Antibody mutants against UPF0235 protein GH146_00215

The target is UPF0235 protein GH146_00215: MRLQETAQGVVLDVYVKPNSKEFRLELDEGELVVLCREAPVKGKVNKELLKKFSRLFGRKVELVSGFTSRQKKFLISDIEVDEVNRILASASNTR

The starting antibody Fv, numbered sequentially along its heavy (H:) and light (L:) chains, is: VH: EVQLVESGGGLVQPGGSLRLSCAASGFTSRINYMHWVRQAPGKGLEWVAYIRLSDGSTSYADSVKGRFTISADTSKNTAYLQMNSLRAEDTAVYYCARIESTRSSTSFYWGQGTLVTVSS VL: DIQMTQSPSSLSASVGDRVTITCRASQSIDNMLAWYQQKPGKAPKLLIYSASSLASGVPSRFSGSRSGTDFTLTISSLQPEDFATYYCQQLFQLRFTFGQGTKVEIK

This is the structural model for those sequences.
């Protein structure tokens, strides 16, 4: 998974699967896959992701690329790479 | 109140050494990077180095690598730039800078600068 | 390293003019670009961050925009206090790079 450390925080690169039965995070060989409940219309997926990621990381989250694409990048402000990795490991589909 | 205060600039001969300090106060951000940026007289801005205060990791511009060392004393909220083997082209105003991102805003803080003159 | 190509290097303008300054990044930097104003003897002052977000206390006549890797700073109606040098800066990497600067002079 590629996390880009920037001067403003960490950029998270995700692949989105819309129209899913539940919201879920999966770590798949260096890629974060996010299952979203919303349909991919009128920015509903983007709003779901922003809400869920802001809650998950406890930080400001911005969509910085991929507004109309399944491949999206989010800036998570005021966070370090190691913390993002810990949160994702805890929140992903683990047993 | 957020402040960055540079000190330690002065006149030094080529081949000499100088140590700059950047004292920081009033910051509340969890991310804590300190940067040095310099500006030669009449010229543009050039990034020099950063240190991440949480783990001490550093990075340098190619123009200073091997000659300059950035360090920090986190108990004093102070970063340092040790400059060795100084050259005439190192003559510049040296700024320390820090970016603080909060939930509501992003702010870029610069000190007022300290002049380093490298001349025979 | 990411190179920032800023243009023009200088311009002359009158109070009230619309001024446009551009920067091009050598690769994608998403929206992670800042614009600064610098007056002689002073540190740079942030105007715009994240390509288009106005910094606190900056007049609304300043605006920023992005098209791919091309970024634009616009001053809609130049004021006497806006005569200064302007720089863009990429923030995508911690190894900052800056445009060469644009000096805005009174005509």
């Amino acid at each position: 998974m590629r996390l880009q450390e920037t001067a403003q925080g960490v950029v998270l690169d995700v692949y989105v699967k819309p129209n899913s039965k539940e919201f879920r995070l999966e770590l798949d060989e260096g890629e974060l896959v996010v299952l979203c409940r919303e349909a991919p219309v009128k920015g509903k997926v983007n709003k779901e992701l922003l809400k869920k990621f802001s809650r998950l990381f406890g930080r400001k989250v911005e969509l910085v690329s991929g507004f109309t694409s399944r491949q999206k990048k989010f800036l998570i402000s005021d966070i370090e790479v190691d913390e993002v990795n810990r949160i994702l490991a805890s929140a992903s589909n683990t047993r | 109140e957020v402040q960055l205060v540079e000190s330690g600039g002065g006149l030094v001969q080529p081949g000499g050494s100088l140590r700059l300090s950047c004292a920081a106060s009033g910051f509340t951000s969890r991310i804590n990077y300190m940067h040095w940026v310099r500006q030669a007289p009449g010229k543009g801005l050039e990034w020099v180095a950063y240190i991440r205060l949480s783990d001490g990791s550093t990075s340098y511009a190619d123009s200073v690598k091997g000659r300059f060392t950035i360090s920090a004393d986190t108990s004093k909220n102070t970063a340092y730039l040790q400059m060795n083997s100084l050259r005439a082209e190192d003559t510049a105003v040296y700024y320390c800078a820090r970016i603080e991102s909060t939930r509501s805003s992003t702010s870029f803080y610069w000190g007022q600068g300290t002049l380093v003159t490298v001349s025979s | 390293d990411i190179q920032m190509t800023q243009s023009p290097s200088s311009l002359s303008a009158s109070v009230g003019d619309r001024v446009t300054i551009t920067c091009r990044a050598s690769q994608s930097i998403d929206n992670m670009l800042a614009w600064y104003q610098q007056k002689p003897g002073k540190a740079p002052k942030l105007l715009i961050y994240s390509a288009s977000s106005l910094a606190s206390g900056v007049p609304s006549r300043f605006s920023g925009s992005r098209s791919g890797t091309d970024f634009t700073l616009t001053i809609s109606s130049l004021q006497p206090e806006d005569f200064a040098t302007y720089y863009c800066q990429q923030l995508f990497q911690l190894r900052f790079t800056f445009g060469q600067g644009t000096k805005v002079e009174i005509k």

All structures and outcomes here are computed predictions, untested by experiment.

1. The first mutant changes Y to N at position H:33 and M to K at L:32. H:Y33 hydrogen-bonds to and rests against E5 (unprefixed residues are the target's), while L:M32 lies against T6 and L75. The mutant ranks far worse than the starting design, which remains the reference. No reliable pose emerges; losing the ring or placing a charge beside L75 could be responsible.

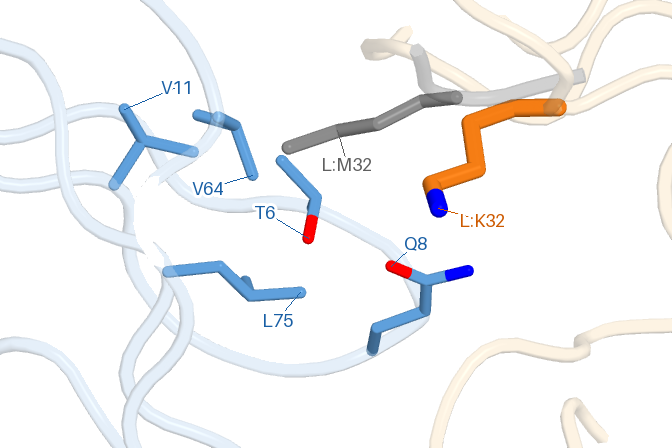
The M to K mutation at L:32 is shown near T6, V11 and L75, with the old side chain gray, the new one orange and target residues blue. The close-ups each come from a single predicted structure, whose polar contacts are dashed; the text counts only contacts that most of the models share.

2. This mutant combines H to F at position H:35, which has no consistent contact, with M to L at L:32, beside T6 and L75. It is a better predicted binder and becomes the reference. H:F35 meets A7, which L:F96 leaves, and L:L32 only grazes T6, Q8, V11 and L75. A nonpolar ring plausibly suits the methyl group of A7, though either mutation could account for the gain.

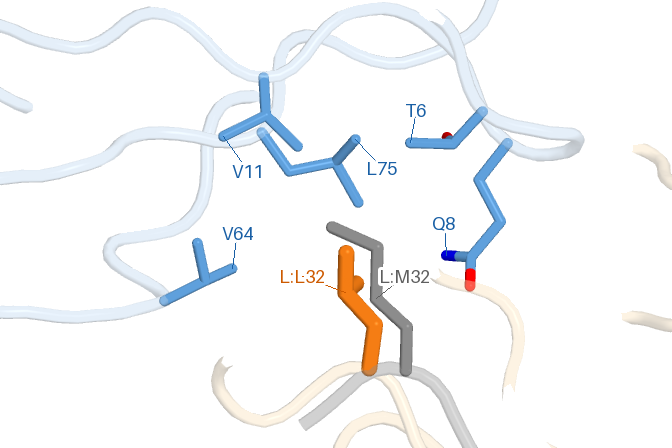
The M to L mutation at L:32 is shown with T6, Q8, V11, V64 and L75.

3. The mutations are S to R at position H:29 and R to E at H:103. The serine brushes D78, and the arginine brushes the target's S54 and K60. A large predicted loss follows, with no dependable pose, and both are discarded. The new charges look complementary to D78 and K60, so simple charge matching does not explain the result.

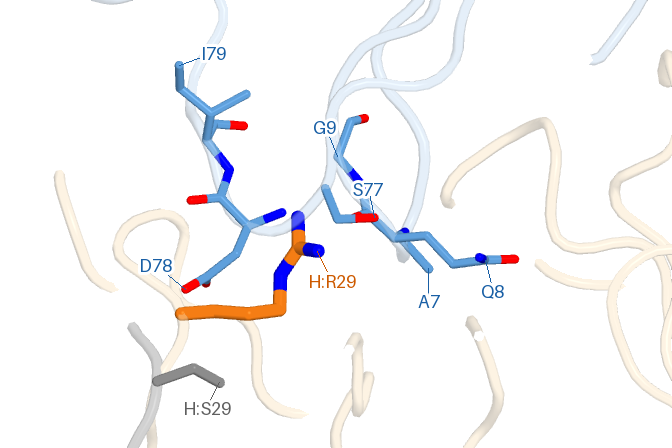
The S to R mutation at H:29 is overlaid on the reference pose near Q8, S77, D78 and I79.

4. Lysine enters twice, as Y to K at position H:33 and R to K at H:52. Both original residues engage E5, by hydrogen bond and salt bridge respectively. The mutant is expected to be a weaker binder and is dropped. H:K33 bonds to the T6 backbone, and H:K52 pairs with E5 and E80. Light-chain contacts with A7 grow, but H:F35 leaves A7, and H:R30 and H:I31 lose their backbone bonds to D78. An added salt bridge apparently cannot repay this rearrangement.

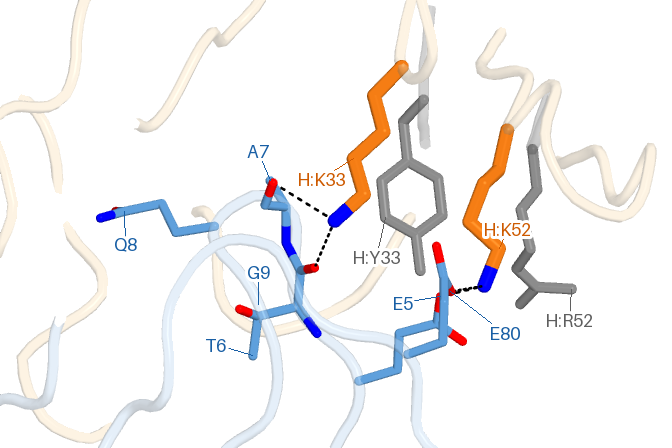
The lysine mutations at H:33 and H:52 are shown with E5, T6, A7 and E80.

5. Next come Y to L at position H:33, the partner of E5, and L to M at L:32, in light contact around T6 and L75. The mutant ranks far worse, leaving the reference unchanged. Its pose is uncertain. Leucine cannot hydrogen-bond to E5, which may matter, but the returning methionine could also contribute.

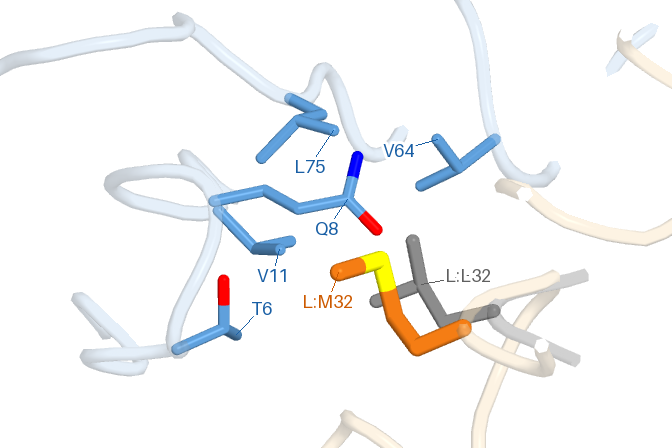
The L to M mutation at L:32 is shown among T6, Q8, V11, V64 and L75.

6. The same L to M at position L:32 now accompanies S to N at H:105, which lacks a stable contact. This is a far poorer predicted binder and is set aside. Again no pose is trustworthy. Methionine, shared with mutant 5, is a suspect, yet the starting design accommodates it; any penalty may depend on the presence of H:F35.

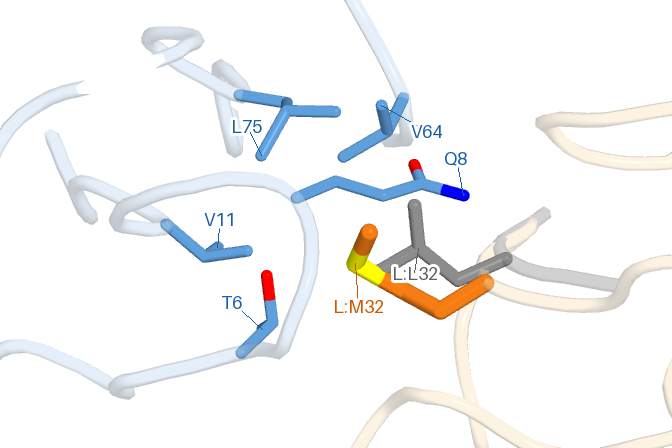
Leucine and methionine at L:32 are compared beside T6, V11 and L75.

7. This mutant has T to V at position H:102, which skims K60, and S to M at L:50, which hydrogen-bonds to E62. It ranks about level with the reference and is not kept. H:V102 makes no lasting contact, L:M50 lies against E62 and L75, and H:S104 gains a backbone hydrogen bond to K60. The new contacts may simply offset the lost bond.

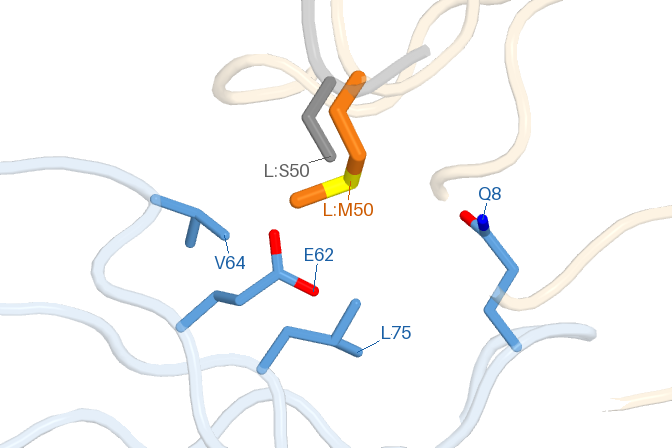
The S to M mutation at L:50 is shown with Q8, E62, V64 and L75.

8. The sole mutation is F to L at position L:92, where phenylalanine rests on Q4 and forms a backbone hydrogen bond with it. The result is a predicted gain, making this the reference. Leucine keeps the packing without the bond, and L:F96 returns to A7. The smaller side chain may let the loop settle closer to that alanine.

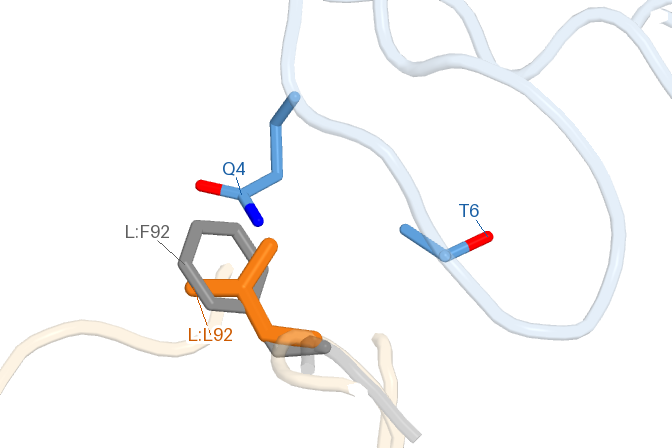
The F to L mutation at L:92 is shown beside Q4 and T6.

9. Here R to K at position H:30 joins Y to G at framework position L:49. The arginine lies against D78 and the like-charged R59, with a backbone bond to D78; the tyrosine just reaches E62. The pair ranks far worse and is rejected. Without a credible pose the cause is unclear: lysine may pack less well, or glycine may remove support for neighboring loops.

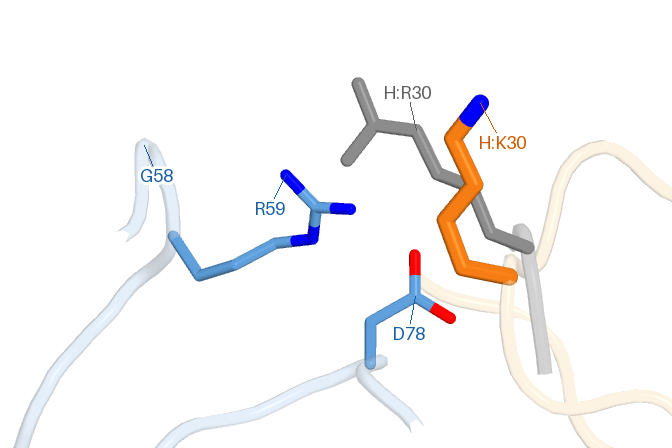
The R to K mutation at H:30 is shown with G58, R59 and D78.

10. The mutation N to R at position L:31 replaces a residue that packs against V64 and bonds to it backbone to backbone. Predicted binding is essentially unchanged, and the reference stands. Arginine preserves both interactions and also reaches F67. A main-chain bond can survive a change of side chain, which may explain the tolerance.

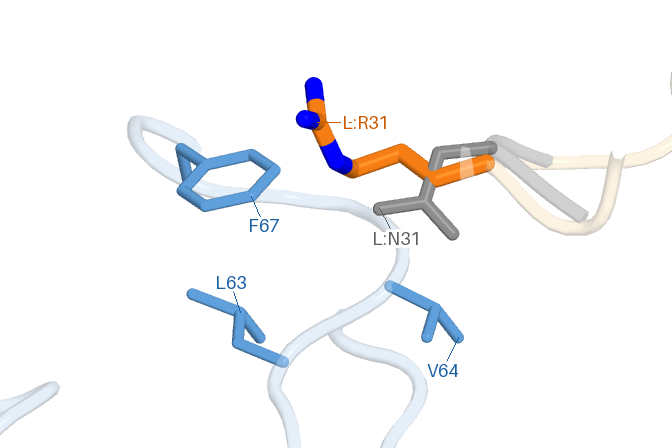
The N to R mutation at L:31 is shown with L63, V64 and F67.

11. This mutant pairs T to Y at position H:106, which grazes Q8 and K60, with N to V at L:31, the partner of V64. It ranks about the same and is not adopted. H:Y106 covers A7 and Q8 and bonds to the A7 backbone, while L:V31 keeps only the packing on V64. Contacts with D78 and E80 grow, but H:Y33 and H:F35 leave A7 and H:I31 leaves I79, suggesting an even exchange.

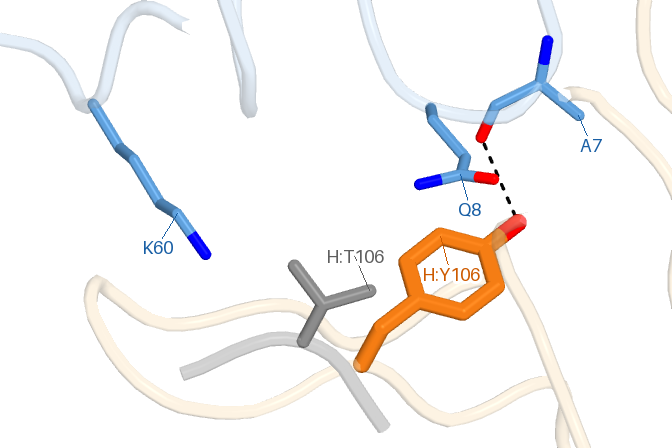
The T to Y mutation at H:106 is shown with A7, Q8 and K60.

12. The mutations are S to N at position H:101 and D to Y at L:30. The serine lightly touches Q8, S77 and D78; the aspartate contacts V64 and S65 and forms a salt bridge with K73. The mutant is expected to be a stronger binder and takes over as the reference. H:N101 rests against D78, and L:Y30 spreads across V11, V64, S65 and K73. H:S29 gains a hydrogen bond to D78, while H:R103 loses its bond to G58 and L:N31 its packing on V64. Covering the valines with a ring may outweigh the salt bridge, although neither mutation is tested alone.

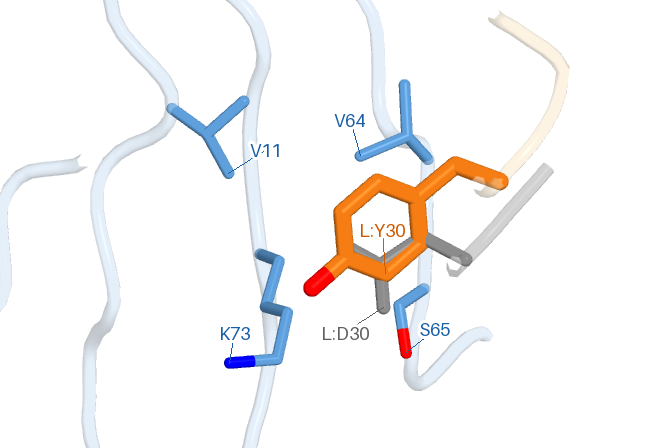
The D to Y mutation at L:30 is shown with V11, V64, S65 and K73.

13. Both S to D at position H:104 and S to N at H:107 alter residues without persistent target contacts. The ranking scarcely moves, so the serines stay. Neither replacement engages the target, which probably explains the indifference.

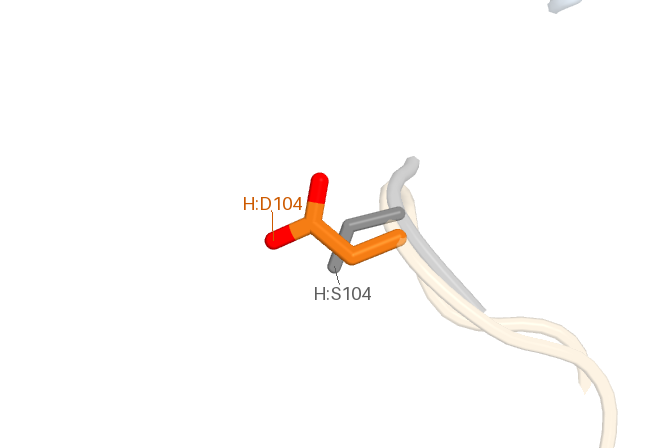
The S to D mutation at H:104 is shown with no target residue near enough to draw.

14. This mutant combines N to R at position L:31, where asparagine now hydrogen-bonds to E62, with L to M at L:91, which brushes T6, A7 and Q8. It is a poorer predicted binder and is dropped. L:R31 only skims E62, and L:M91 only skims T6 and A7. Arginine is tolerated in mutant 10, so any cost here may reflect asparagine's new role.

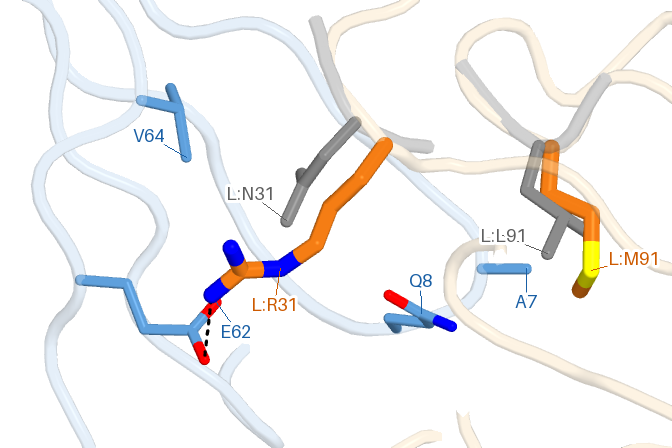
The N to R mutation at L:31 and L to M at L:91 are shown with A7, Q8, E62 and V64.

15. The L to M at position L:91, at the edge of T6, A7 and Q8, recurs with S to D at H:104, which has no steady partner. No clear predicted change results, and the reference holds. L:M91 again grazes T6 and A7, and H:D104 finds no partner. This points toward L:R31, or its combination with methionine, as the trouble in mutant 14.

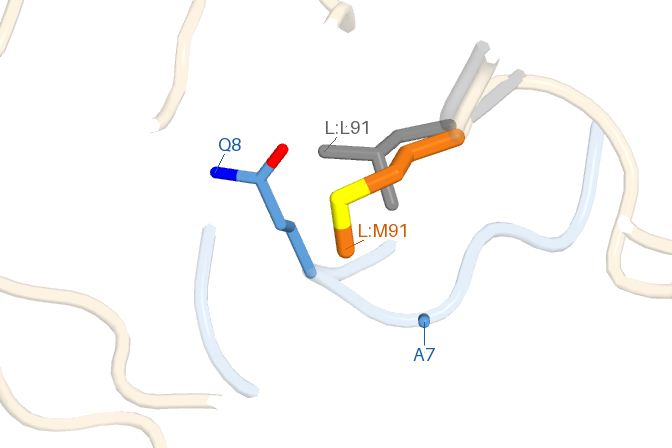
The L to M mutation at L:91 is shown beside A7 and Q8.

The best design is mutant 12, carrying H:F35, H:N101, L:Y30, L:L32 and L:L92. It ranks far better than the start, and its interface is predicted with moderate confidence: VH: EVQLVESGGGLVQPGGSLRLSCAASGFTSRINYMFWVRQAPGKGLEWVAYIRLSDGSTSYADSVKGRFTISADTSKNTAYLQMNSLRAEDTAVYYCARIENTRSSTSFYWGQGTLVTVSS VL: DIQMTQSPSSLSASVGDRVTITCRASQSIYNLLAWYQQKPGKAPKLLIYSASSLASGVPSRFSGSRSGTDFTLTISSLQPEDFATYYCQQLLQLRFTFGQGTKVEIK

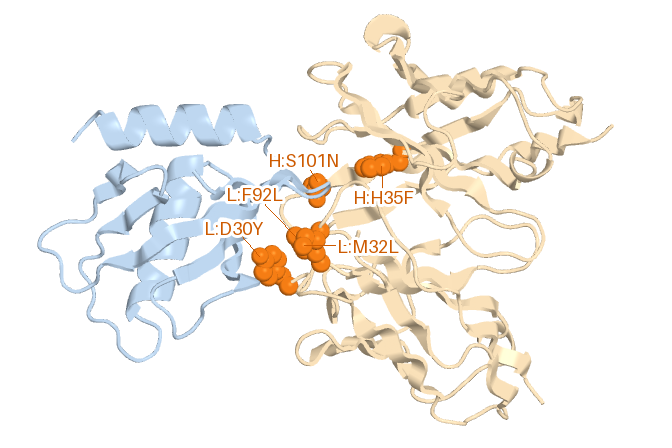
The final complex shows the target in pale blue, the binder in pale orange and side chains differing from the start as orange spheres.

The predictions favor nonpolar cover around A7, supplied by H:F35, H:I99, L:L94 and L:F96, with leucine at L:92 against Q4 and leucine at L:32. They favor an aromatic ring at L:30 over V11, V64 and K73. The acidic residues take polar partners: H:Y33 and H:R52 for E5, H:S54 for E80, L:N31 for E62, and H:S29 for D78, which also makes backbone hydrogen bonds with H:R30 and H:I31 and packs against H:N101. Of the retained mutations, only L:L92 is isolated as a gain.

The predictions discourage replacing H:Y33, disturbing the loop against D78 and restoring methionine at L:32, though all this evidence comes from paired mutations. Extra contacts or complementary charges offer little when they displace existing interactions around A7 and D78.